# Shaping a nanobody against a cyanovirin-N domain

The surface covered by this nanobody was a patch of strands and loops, rich in leucine, isoleucine and valine, with a few polar side chains alongside. It belonged to a cyanovirin-N domain-containing protein from Marasmiineae.

The target sequence: MKSTTTLLASILAFAVGAAVGDNCNVPLIYCGHSLIAKGKYQPQIDQCLFDNNHPTLDNGQSVLFGCIGGTNGVIQFLQDCGTGRCMDNGNGKNDTCF

The starting nanobody: EVQLVESGGGLVQPGGSLRLSCAASGGTSRTYVMGWFRQAPGKEREFVAAINANSGSPAYADSVKGRFTISADNSKNTAYLQMNSLKPEDTAVYYCAKISVETGFDWGQGTLVTVSS

Predicted complex (target, then binder):
């Protein structure tokens, strides 16, 4: 219920998103949980799963996404590893299923 | 080995149209994304458009929404970028990319698009 309109506008007005602090890095592949740890990716993950008709049990945490870039850190669905089976391989490396 | 061949670049006047093609060969992944990036002189390579080959779900950079349309023909492993209402600021080398879990990002050689009077 959203007397919270000002909160969202403040976040959007902060548009320093050109700074890469919370954006994923092109050309890397990320687990959903790696993206969530990096920034506010859950809404984008949710939309991406919806657009690809791919619901998951863990809200996309074990899905691999490709980082396309852009000011909002655009991602694309690649592969579902299965719950708990997506490994964060560290900075500069592609995440993988196990 | 993944190979990507772009075509369709050229010189066009402002307001004009071009259609880029990217034919992909090699690779075994059944799930992948095809994308277009561009690089203007003195600038970093930037995202333009991408399409998930399985779902057909597209994404666009804000600067091209409403003017560019990405599509794919999976039977030919080819992605297309229809560029309408071209502006001088669209001038760049356009690179095709294929994104898969097997090989990560694979890049084409690039095709030059020049929008000038």
């Amino acid at each position: 219920m959203k007397s919270t309109t000002t909160l969202l506008a403040s976040i959007l007005a902060f548009a320093v998103g050109a700074a890469v602090g919370d954006n994923c890095n092109v050309p890397l592949i990320y687990c959903g949980h790696s993206l969530i740890a990096k920034g506010k990716y859950q809404p984008q993950i949710d939309q991406c799963l919806f657009d690809n008709n791919h619901p998951t049990l863990d809200n996309g945490q074990s899905v691999l996404f490709g980082c396309i870039g852009g000011t909002n850190g655009v991602i694309q669905f690649l592969q579902d590893c299965g719950t708990g089976r997506c490994m964060d391989n560290g900075n500069g490396k592609n995440d993988t299923c196990f | 080995e993944v190979q990507l061949v772009e075509s369709g670049g050229g010189l066009v006047q402002p307001g004009g149209s071009l259609r880029l093609s990217c034919a992909a060969s090699g690779g075994t992944s059944r799930t992948y994304v095809m994308g277009w990036f561009r690089q203007a002189p003195g600038k970093e390579r930037e995202f333009v458009a991408a399409i998930n080959a399985n779902s057909g779900s597209p994404a666009y950079a804000d600067s091209v929404k409403g003017r560019f349309t990405i599509s794919a023909d999976n039977s030919k492993n080819t992605a297309y970028l229809q560029m309408n209402s071209l502006k001088p600021e669209d001038t760049a080398v356009y690179y095709c990319a294929k994104i898969s879990v097997e090989t990560g990002f694979d890049w084409g050689q690039g095709t030059l698009v020049t929008v000038s009077s």

All structures and outcomes here were computed rather than measured, each effect reflecting how a model rated the predicted interface. Every variant was compared with the parent sequence, the best design up to that point. Replacements were always in the nanobody, and numbering runs sequentially along each chain, following no antibody scheme.

## 1. Position 99

Asparagine in place of Ile99 ranked far worse. In CDR3, the isoleucine had rested against target Leu78, and the variant could not be placed with confidence. A polar amide probably suited this greasy spot poorly.

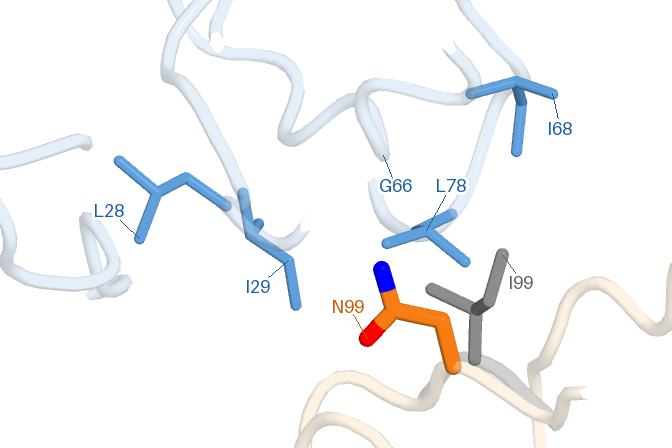
Asparagine (orange) in place of Ile99 (gray), laid onto the parent pose, with target residues including Ile29 and Leu78 in blue. These views use one predicted model apiece and draw its polar contacts as dashes; the text counts only contacts that most of the models share.

## 2. Position 33

Alanine in place of Val33 was disfavored by the calculation. This CDR1 valine had touched target Gln76 and Leu78, whereas alanine reached only Gln76, apparently too short to cover the leucine. Contacts with target Val26 and Leu28 disappeared too.

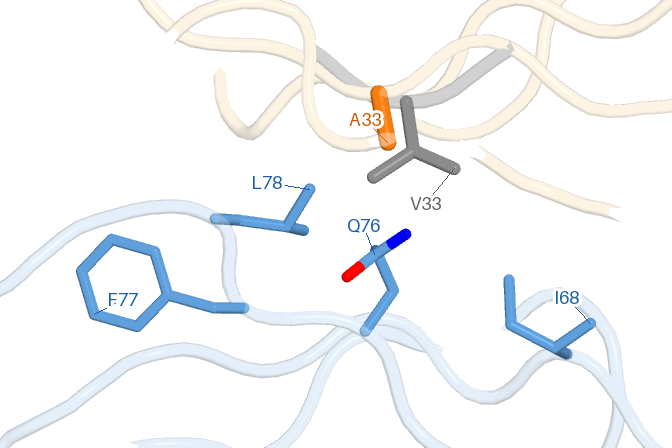
Alanine in place of Val33, near target Gln76 and Leu78.

## 3. Positions 57 and 99

With glycine in place of Ser57 and phenylalanine in place of Ile99, the design ranked worse. In CDR2, the glycine backbone gained hydrogen bonds to target Asn52 and Gln76. The ring met target Pro27, Ile29, Gly66 and Ile68 but left Leu78, which also lost its bond to binder Thr31. Those losses may have outweighed the gains.

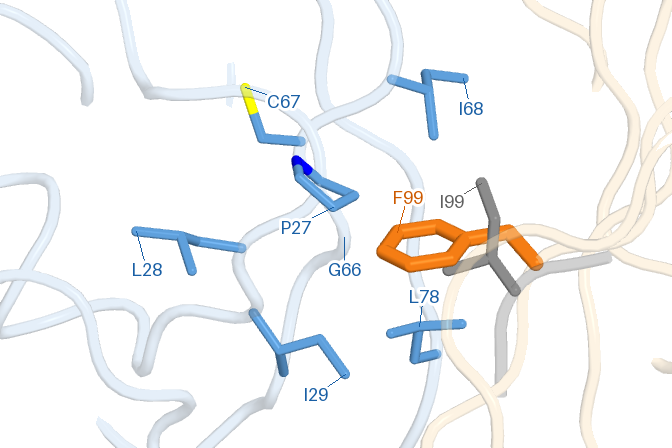
Phenylalanine in place of Ile99, with target Pro27, Ile29, Ile68 and Leu78.

## 4. Position 55

Threonine in place of Ser55 left the ranking essentially unchanged. Both CDR2 side chains touched and hydrogen-bonded to target Asn52, so the extra methyl seemed to add little. Serine stayed.

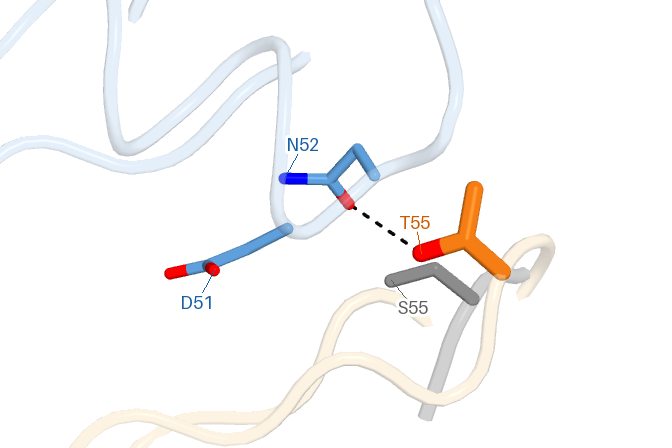
Threonine in place of Ser55, beside target Asp51 and Asn52.

## 5. Positions 57 and 104

The calculation strongly disfavored threonine in place of Ser57 together with arginine in place of Gly104. The serine had only grazed target Asp51, Asn52 and Gln76, as the CDR3 glycine had Ile29 and Asn94. No reliable pose emerged to show which replacement mattered.

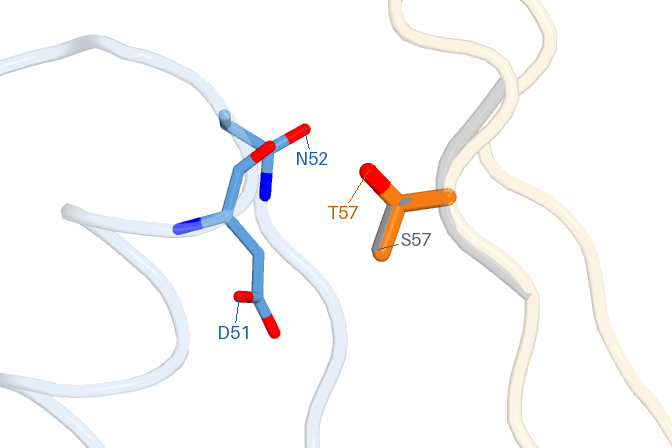
Threonine in place of Ser57, laid onto the parent pose near target Asp51 and Asn52.

## 6. Positions 52 and 55

Methionine in place of Asn52, with glutamine in place of Ser55, made binding far less likely, by the model. The original CDR2 pair had hydrogen-bonded to the target's Phe77 backbone and Asn52, respectively. Longer side chains perhaps could not fit there, though the variant's placement was uncertain.

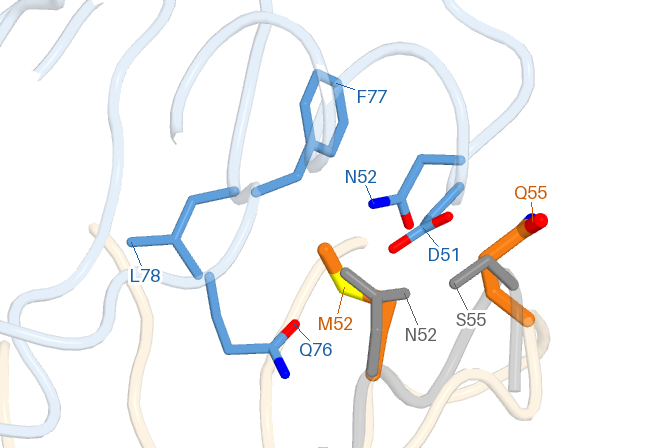
Methionine and glutamine in place of Asn52 and Ser55, overlaid on the parent pose by target Asn52 and Phe77.

## 7. Positions 33 and 52

Leucine in place of Val33 and arginine in place of Asn52 together ranked worse. Leucine kept target Leu78 but lost Gln76, while arginine leaned on target Phe77 without the backbone bond. Binder Thr31 and Ser55 also lost their hydrogen bonds, suggesting that added bulk disturbed both loops.

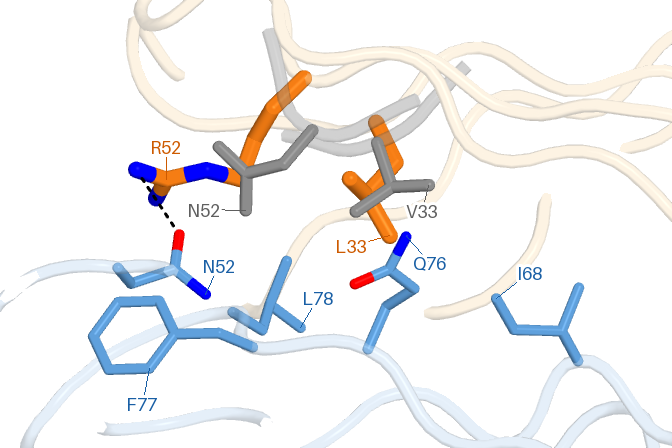
Leucine and arginine in place of Val33 and Asn52, with target Gln76, Phe77 and Leu78.

## 8. Position 105

Tryptophan in place of Phe105 made the design less likely to bind, by the model. The CDR3 phenylalanine had covered target Pro27 and Leu28. Tryptophan left Leu28, added Val26, Cys67 and Ile68, and bonded to the Pro27 backbone, while binder Thr31 lost its bond. These contacts did not clearly explain the decline.

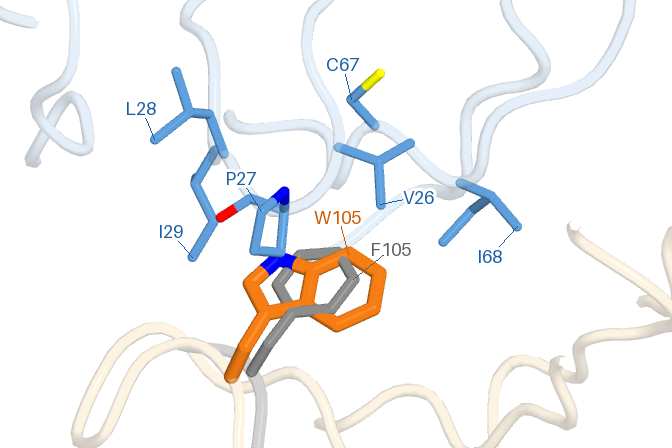
Tryptophan in place of Phe105, among target Val26, Pro27, Leu28 and Ile68.

## 9. Positions 31 and 59

Asparagine in place of Thr31, with valine in place of Ala59, ranked better. In CDR1, position 31 gave up its bond to the target's Leu78 backbone. In CDR2, valine settled against target Val74, which alanine had hardly reached, and binder Asn52 gained contact with target Gln76. Fuller packing may have helped, although neither replacement was tested alone. Both entered the parent sequence.

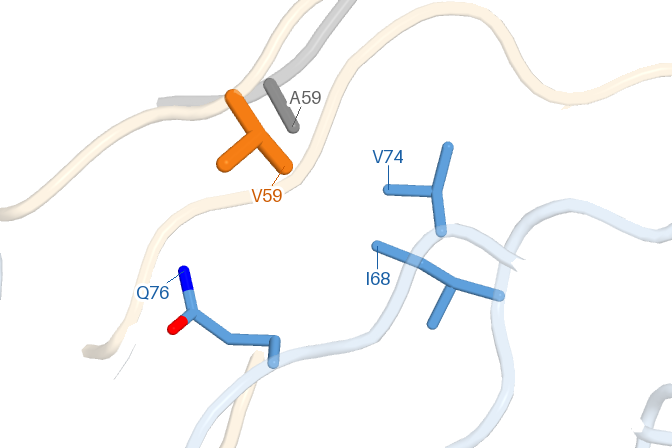
Valine in place of Ala59, near target Ile68, Val74 and Gln76.

## 10. Positions 99 and 105

Leucine in place of Ile99 plus tyrosine in place of Phe105 was disfavored by the calculation. Leucine kept the current parent's contacts with target Ile29 and Leu78, adding Gly66. Tyrosine reached target Val26 and bonded to the Cys67 backbone but, like tryptophan, left Leu28. Again, extra contacts brought no advantage.

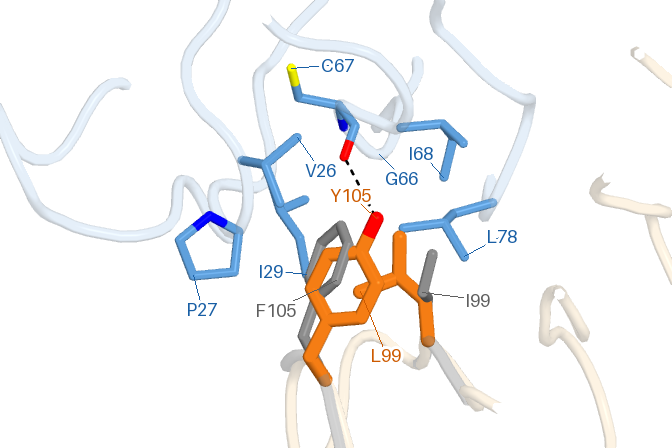
Leucine and tyrosine in place of Ile99 and Phe105, with target Pro27, Cys67 and Leu78.

## 11. Positions 57 and 100

With threonine in place of Ser57 and tyrosine in place of Ser100, the variant ranked far worse. Threonine kept the backbone bond to target Gln76 and added a bond to Asp51. The CDR3 tyrosine merely brushed target Ile29, where serine had also brushed Leu78. The contacts left so large a fall unexplained.

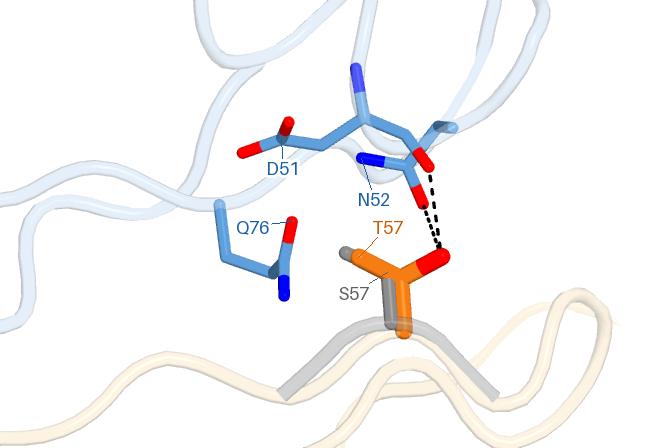
Threonine in place of Ser57, beside target Asp51, Asn52 and Gln76.

## 12. Position 53

Glycine in place of Ala53 ranked about the same. Neither residue made consistent contact with the target from this CDR2 position, so the methyl probably mattered little. The parent sequence kept alanine.

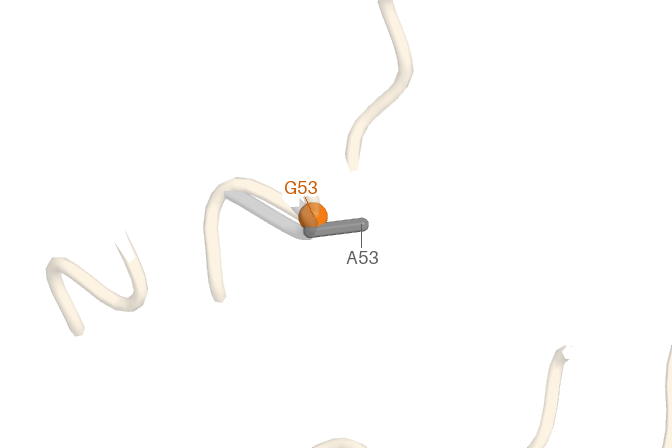
Glycine in place of Ala53, with no target residue close enough to draw.

## 13. Positions 52 and 104

Tyrosines in place of both Asn52 and Gly104 were heavily disfavored by the calculation. The asparagine had lain against target Gln76 and bonded to the Phe77 backbone. The model found no convincing arrangement for the variant, and either ring might have crowded the interface.

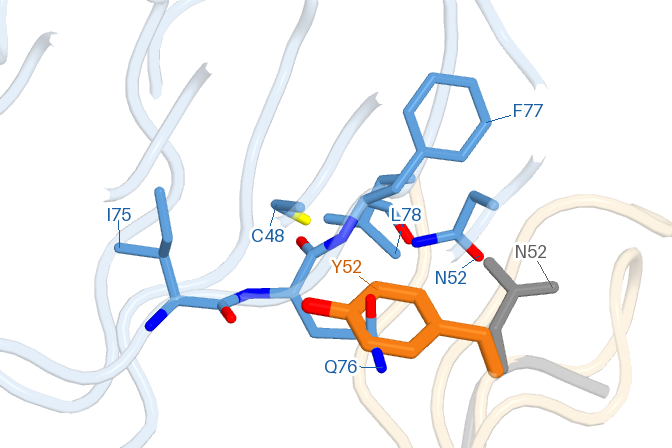
Tyrosine in place of Asn52, laid onto the parent pose near target Gln76 and Phe77.

## 14. Positions 58 and 100

Alanine in place of Pro58, with threonine in place of Ser100, was favored by the calculation. Alanine lightly touched target Gln76, where the CDR2 proline had made no steady contact. Threonine, like serine, skimmed target Ile29 and Leu78, and binder Phe105 lost target Leu28. The contacts offered no clear reason, so loop shape may have contributed. Both replacements were carried forward.

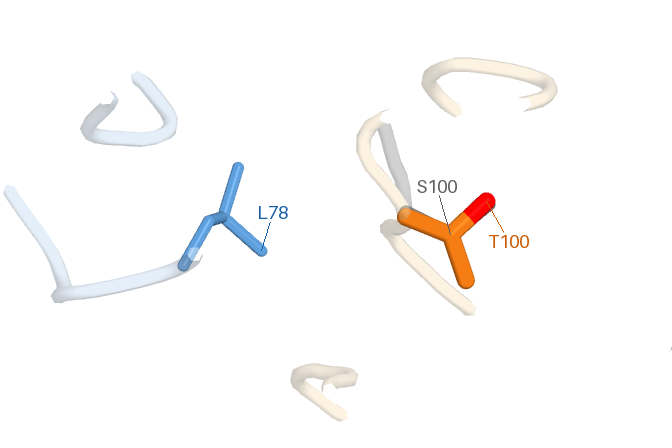
Threonine in place of Ser100, near target Leu78.

## 15. Position 104

Arginine in place of Gly104, this time alone, ranked far worse. No dependable pose was found. The spot beside target Ile29 and Asn94 may have lacked room, or the loop may have needed glycine's flexibility. This replacement could by itself have accounted for variant 5.

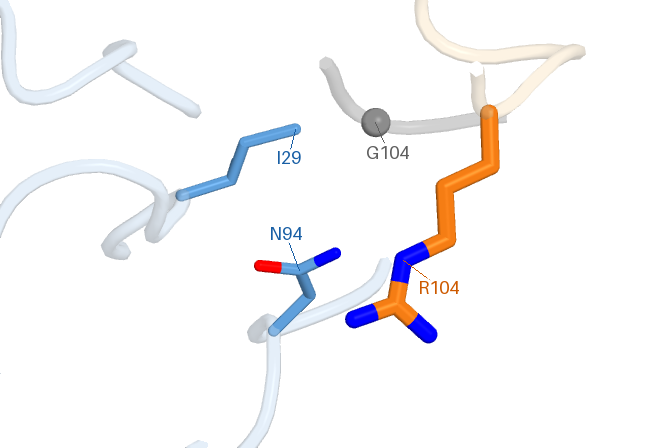
Arginine in place of Gly104, overlaid on the parent pose by target Ile29 and Asn94.

## 16. Position 59

Asparagine in place of Val59 made binding more likely, by the model. It preserved the contact with target Val74 and added a hydrogen bond to Gln76, plausibly suiting a site with both greasy and polar neighbors. Binder Phe47 also reached target Gly70, and the two chains' Asn52 residues formed a hydrogen bond. The replacement was kept.

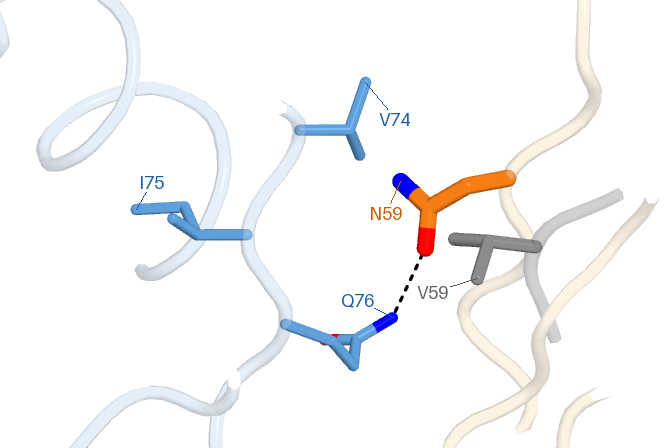
Asparagine in place of Val59, with target Val74, Ile75 and Gln76.

## What the target wanted

The best design came from variant 16 and ranked far better than the start, with a confidently predicted interface. It carried Asn31, Ala58, Asn59 and Thr100.

The final sequence: EVQLVESGGGLVQPGGSLRLSCAASGGTSRNYVMGWFRQAPGKEREFVAAINANSGSANYADSVKGRFTISADNSKNTAYLQMNSLKPEDTAVYYCAKITVETGFDWGQGTLVTVSS

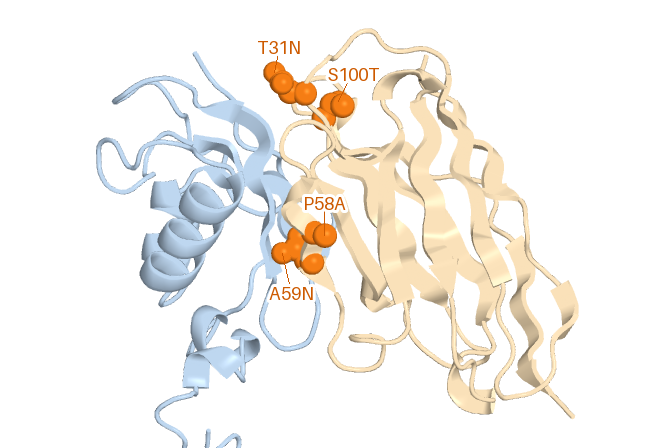
The final complex, target pale blue and binder pale orange, with side chains that differ from the start as orange spheres.

The predictions favored a hydrophobic center, with binder Val33, Ile99 and Val101 around target Leu78, and binder Phe105 on target Pro27. The framework's Phe37 and Phe47, never varied, covered target Ile68. Alongside, they favored compact polar residues at binder positions 52, 55, 57 and 59, hydrogen-bonding to target Asn52, Gln76 and the Phe77 backbone.

In the binder, they disfavored shrinking Val33, a polar amide at 99, arginine at 104 and tryptophan at 105. Larger residues at 52 also fared poorly, though only tested in pairs. Additional contacts alone did not reliably improve predicted binding.